Scientist: The target is hydroxymyristoyl-ACP dehydratase from Bacteroidales, an enzyme of fatty acid synthesis.

Its sequence is: MMLLNDFYQITEQASQAFRIRLNPAHEIYRAHFPGQPITPGVCQIQLVTELLSQLLDAEATLTDCKNVKYLSVVRPEETPELTVRFAKLACEEDTCRASVVLEDGDRVFSKMSLTCHVVRRHTDLQ

The starting minibinder, 63 residues long, is: QLKLDKKDRKEMEELYEILGVTPEERLVFLAEGGEYNVSKKSHEKLWLFIEALIEKRKEEEAQ

Predicted structure:
Amino acid sequence: MMLLNDFYQITEQASQAFRIRLNPAHEIYRAHFPGQPITPGVCQIQLVTELLSQLLDAEATLTDCKNVKYLSVVRPEETPELTVRFAKLACEEDTCRASVVLEDGDRVFSKMSLTCHVVRRHTDLQ
Amino acid sequence: QLKLDKKDRKEMEELYEILGVTPEERLVFLAEGGEYNVSKKSHEKLWLFIEALIEKRKEEEAQ
């Protein structure tokens, strides 16, 4: 399932960061949880993977996610927008590793170390 | 912090068993506390879990 432009949308992009707006009306939030929308941890990993694909202009597929820390619950009704920051990014051949922080101002919601397999589209590495 | 309705908890527990969601994976899904390693397989499993939960909610709303 693709979350971009359905569960969230990109409102701004910087060199290694995205500002996103969550969709509190999404059916995921009706299931998780009725009357109390909370962004699932799996959705945080998924949207980070999708944003990495946007950042690289390539198809990034999750290999694993290490040291995932959920520090504060993301409630879209309290925090409708948040920043996804790729604090470190290193790509070698078709593997990219990233340190990612989900935050809003001084609040840190989660941190993770993402490893993805990357397939370039038609513009291939130069 | 969050207290689930007894019905909601029962539905989640049933899906956990059907899909083989481990106790650690359940904490990843809830996005609470801890520090975890999430494999591609665990990520895919949790994705199937949330899709199943959504479908179950839709069926309930249709009745």

Where does it sit?

Colleague: Across the target's loop around Phe33, the helix bearing Val42 and a strand running from Thr61 to Tyr70. All structures and binding effects here are computed, not measured.

Scientist: With the starting design as the incumbent, what do G33F and V38Y do together?

Colleague: The binder's loop residue Gly33 grazes target Tyr70, while its strand residue Val38 touches target Ile45 and pairs backbones with Cys65. This mutant is predicted to diminish binding. Phe33 reaches target Val73 and Tyr38 adds target Val68, but binder Leu2 and Leu4 leave the target's Phe33. The added bulk may displace the binder's N-terminus, though neither substitution can be blamed alone.

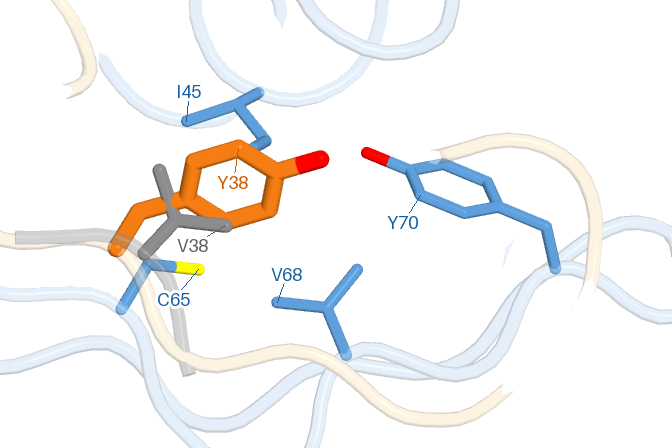
V38Y, with the old side chain gray, the new one orange, and target Ile45, Cys65, Val68 and Tyr70 blue. Dashes in these pictures mark polar contacts in a single prediction; only those that persist from model to model count as bonds in the text.

Scientist: What about R57D, in the third helix?

Colleague: Arg57 rests against target Ala31 and Pro34. Predicted binding is essentially unchanged. Aspartate keeps Ala31 and forms a salt bridge with target Arg30, but loses Pro34, so gains and losses may cancel.

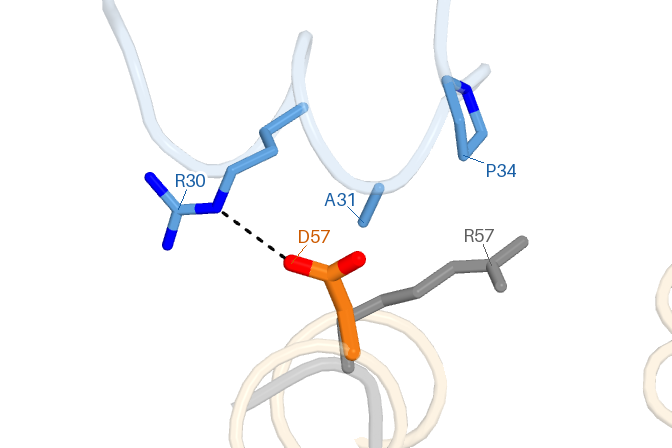
R57D beside target Arg30, Ala31 and Pro34.

Scientist: And Q1E, at the N-terminus?

Colleague: Gln1 only brushes target Val73. The prediction stays level. Glutamate finds no lasting partner, so its charge probably faces solvent.

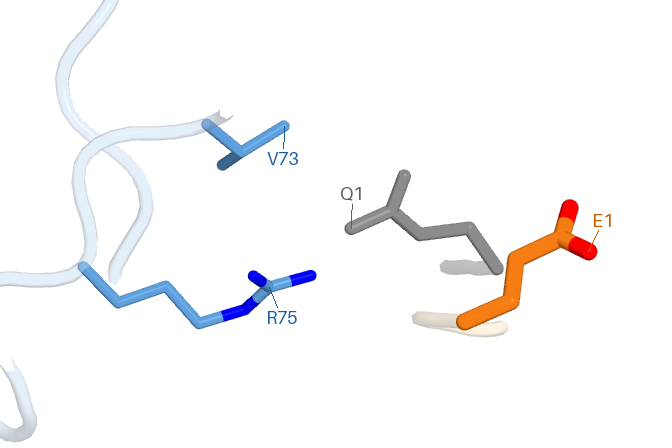
Q1E with target Val73 and Arg75.

Scientist: How does I54Y fare?

Colleague: Ile54, in the third helix, lies against target Glu27 and Ile28. Tyrosine is predicted to diminish binding. It loses Ile28, and the salt bridge from binder Lys58 to target Glu27 disappears, suggesting that the ring is too large here.

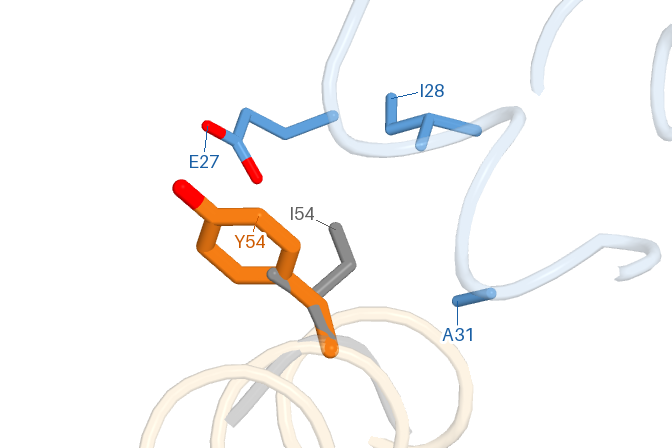
I54Y near target Glu27, Ile28 and Ala31.

Scientist: What happens with W47M, in the same helix?

Colleague: Trp47 spans target Met1, Leu3, Val42, Cys43 and Gln46. The substitution is predicted to boost binding greatly, and this mutant becomes the incumbent. Methionine keeps only Met1, Val42 and Gln46, while binder Ile50 gains target Val42. A slimmer, flexible hydrophobic chain may let the helix settle better than the rigid indole does.

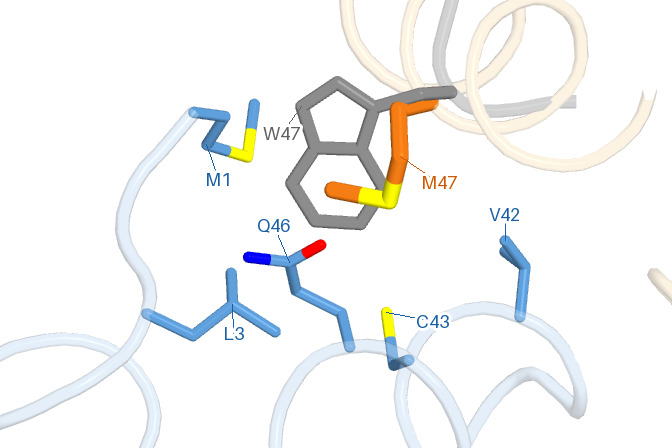
W47M among target Met1, Leu3, Val42, Cys43 and Gln46.

Scientist: With Met47 in place, what does L30F do?

Colleague: Leu30, in the second helix, leans on target Phe33. It is predicted to diminish binding when replaced by phenylalanine. The ring meets the same partner, and binder Phe29 gains target Val42, so the contacts don't explain the decline.

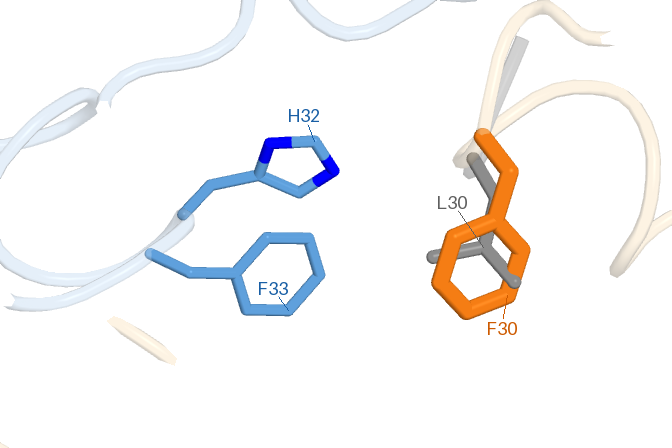
L30F beside target His32 and Phe33.

Scientist: And I50Y?

Colleague: From the third helix, Ile50 nestles among target Ile28, Pro40 and Val42. This mutant is predicted to diminish binding sharply. Tyrosine hydrogen-bonds to target His32 but gives up Ile28, and binder Phe29 loses its packing against target His32 and Pro40. The larger, more polar side chain probably crowds its neighbour.

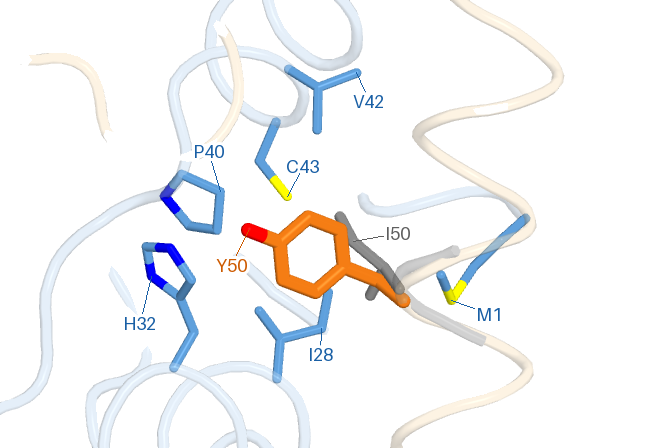
I50Y amid target Ile28, His32, Pro40 and Val42.

Scientist: Suppose V38N comes with I54V?

Colleague: Val38 touches target Ile45, and Ile54 touches target Glu27 and Ile28. Together the substitutions are predicted to diminish binding. Val54 retains both partners, whereas Asn38 keeps the backbone bond to target Cys65 but loses Ile45. Giving up that hydrophobic contact is a plausible cause, though it isn't isolated.

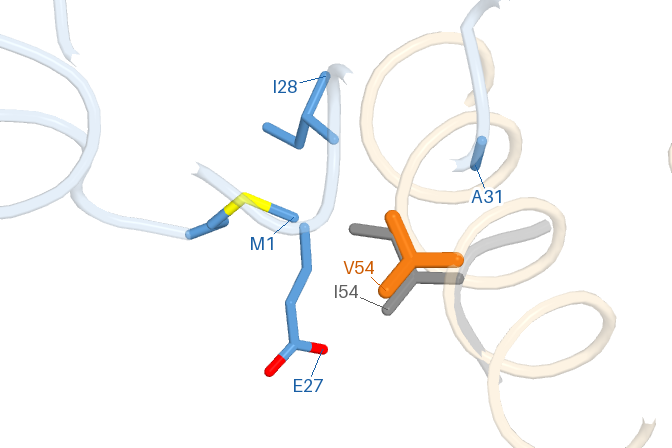
I54V with target Met1, Glu27, Ile28 and Ala31.

Scientist: What about L4E, in the N-terminal loop?

Colleague: Leu4 sits against target Phe33. Modelled binding holds steady. Glutamate makes no persistent contact, but other binder residues also cover that ring, which may make the leucine dispensable.

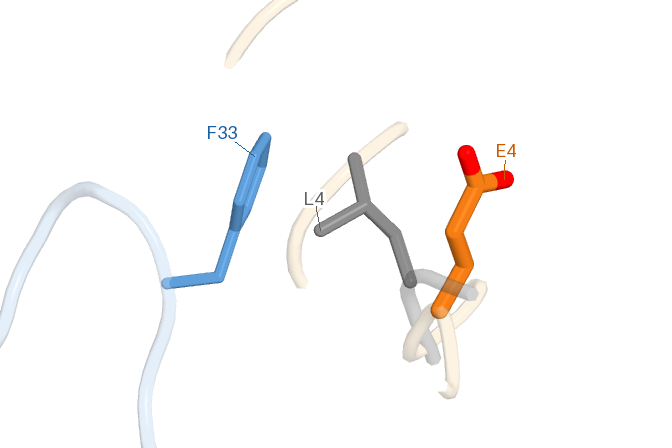
L4E and target Phe33.

Scientist: How does H43Y compare?

Colleague: His43, early in the third helix, touches target Val42, Ile45 and Leu62 and hydrogen-bonds to Gln46. Binding is expected to stay about the same. Tyrosine preserves those contacts, including the hydrogen bond, so either polar ring seems to serve.

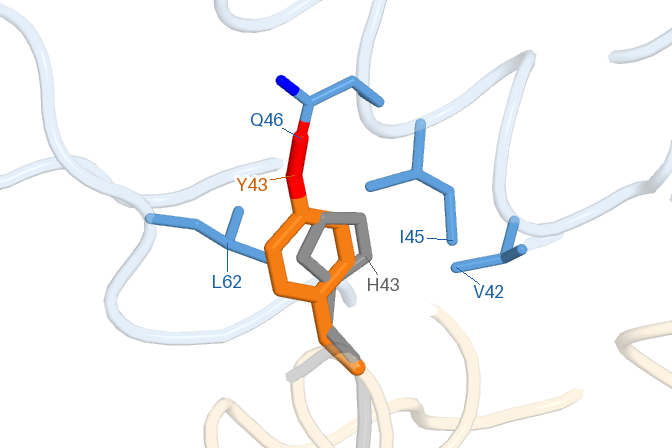
H43Y among target Val42, Ile45, Gln46 and Leu62.

Scientist: And K3Q?

Colleague: Lys3, in the N-terminal loop, hydrogen-bonds through its backbone to target Gln36. No real change is predicted. Glutamine keeps that bond, which presumably doesn't depend on the side chain.

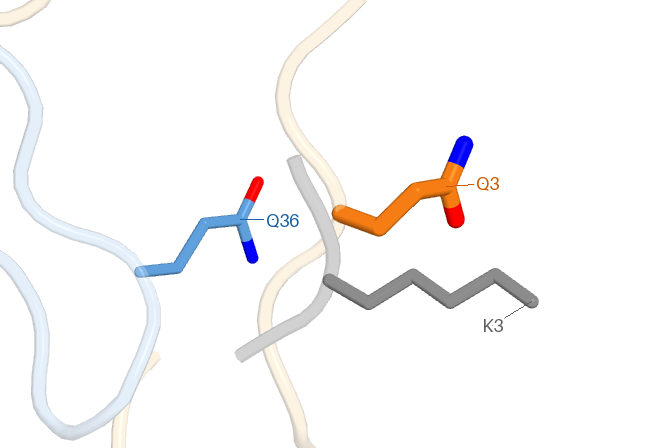
K3Q beside target Gln36.

Scientist: What does L46I do to the incumbent, which still carries only W47M?

Colleague: Leu46, in the third helix, meets target Val42. Its isomer is predicted to diminish binding. Isoleucine still meets Val42, but nearby contacts shift, with binder Phe29 trading target Pro40 for Phe33. Branching closer to the backbone may suit this helix and its packing less well.

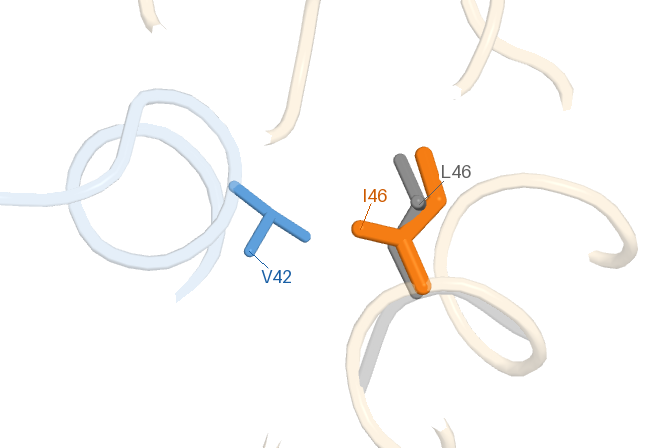
L46I next to target Val42.

Scientist: What of D8T together with I54V?

Colleague: Asp8, in the first helix, skims target Pro34, while Ile54 contacts target Glu27 and Ile28. The pair is predicted to boost binding, and both join Met47 in the incumbent. Thr8 reaches target Phe33 and Val54 keeps its partners, although binder Ile50 loses target Pro40 and Val42. Threonine's methyl group may suit the aromatic ring better than a carboxylate, but neither substitution can take sole credit.

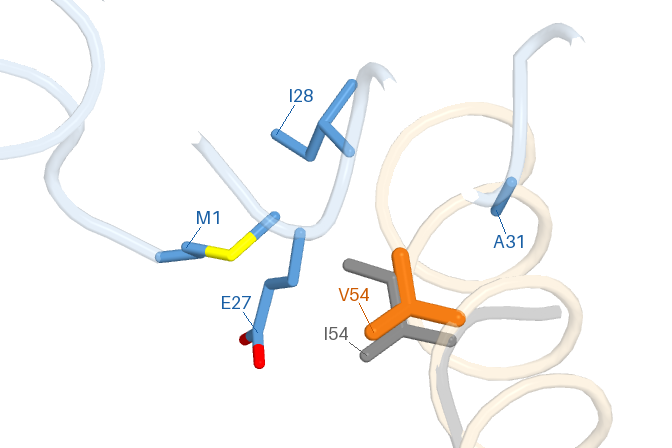
I54V near target Met1, Glu27, Ile28 and Ala31.

Scientist: And F29I, in the second helix?

Colleague: Phe29 presses against target His32, Pro40 and Val42, with a backbone bond to Gly41. Isoleucine is predicted to boost binding by a wide margin and enters the incumbent. It sheds that packing, keeps the Gly41 bond and adds one from its backbone to target His32. Binder Val28 also gains backbone bonds to target Gly41 and Val42. The smaller side chain probably lets the main chains approach more closely.

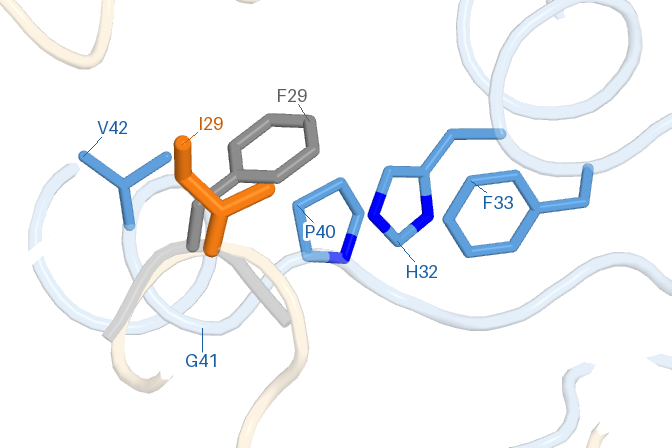
F29I with target His32, Phe33, Pro40, Gly41 and Val42.

Scientist: How do L27G and R57M fare together?

Colleague: Leu27, in the second helix, hardly reaches target Tyr70, and Arg57 touches target Ala31 and Pro34. Computed binding is comparable to the incumbent's. Gly27 stays peripheral, and Met57 lies along target Arg30 and Ala31. Both positions seem tolerant, though opposing effects could be hidden.

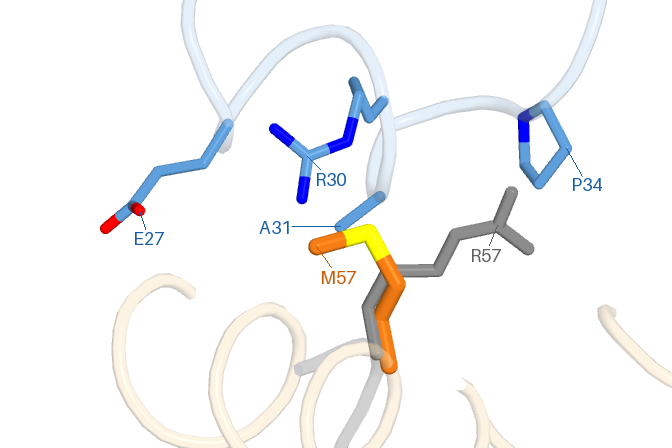
R57M beside target Glu27, Arg30, Ala31 and Pro34.

Scientist: What about the charge reversal E51R?

Colleague: Glu51, in the third helix, touches target Met1. The predicted effect is neutral. Arginine keeps that contact, which suggests that charge matters little here.

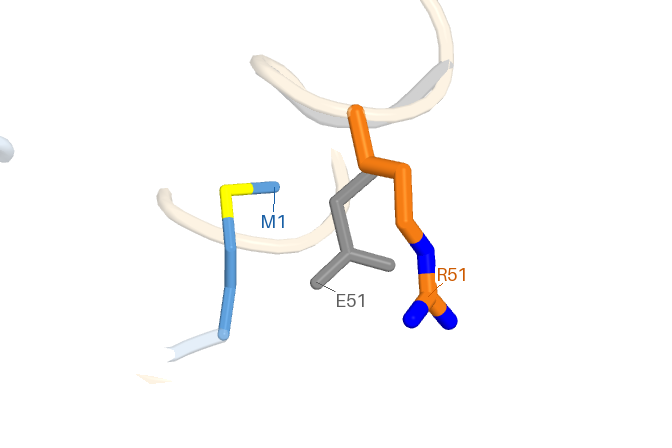
E51R next to target Met1.

Scientist: And E32Y with K40I?

Colleague: Loop residue Glu32 brushes target Tyr70, while Lys40, starting the third helix, touches target Thr63 and bonds to its backbone. Predicted binding stays much the same, so the incumbent stands. Tyr32 remains marginal, and Ile40 shifts its packing to target Leu62 while keeping the backbone bond, which may be what counts there.

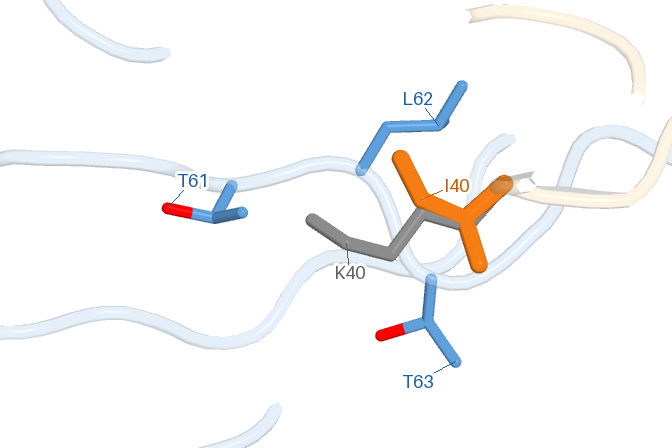
K40I with target Thr61, Leu62 and Thr63.

Scientist: Which design comes out best overall?

Colleague: The one carrying D8T, F29I, W47M and I54V, which is predicted to bind far better than the start, with a confidently modelled interface.

Its sequence is: QLKLDKKTRKEMEELYEILGVTPEERLVILAEGGEYNVSKKSHEKLMLFIEALVEKRKEEEAQ

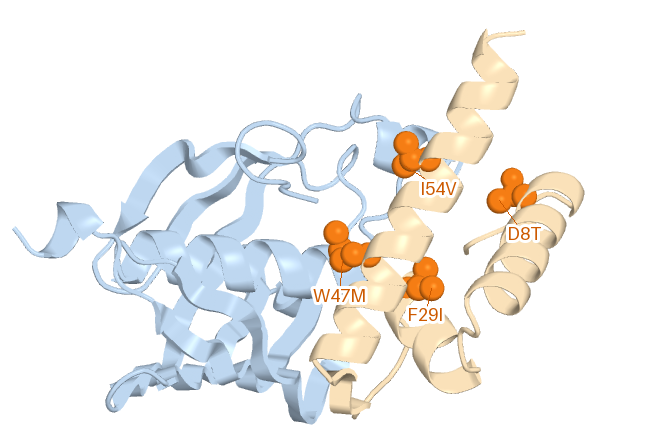
The final complex, with the target pale blue, the binder pale orange and side chains that differ from the start as orange spheres.

Scientist: So what does this target want from a binder?

Colleague: The predictions favor moderately sized hydrophobic side chains and room for backbone hydrogen bonds. The clearest cases are binder Met47, against target Met1, Val42 and Gln46, and binder Ile29, whose backbone joins that of Val28 in bonding around target Gly41. They also favor keeping binder Leu46 and Ile50 against target Val42, with a compact aliphatic residue at 54 facing target Ile28.

On one flank, binder residues 36 to 38 pair with the target's strand, with Val38 covering target Ile45, and a polar ring at 43 bonds to target Gln46. On the other, binder Leu2, Thr8, Met12 and Leu30 surround target Phe33.

Binder positions 1, 3, 4, 51 and 57 appear tolerant. The predictions argue against the bulky aromatics considered at 29, 30, 47, 50 and 54, and against isoleucine at 46. Less certainly, since those substitutions come in pairs, they disfavor a large or polar residue at 38.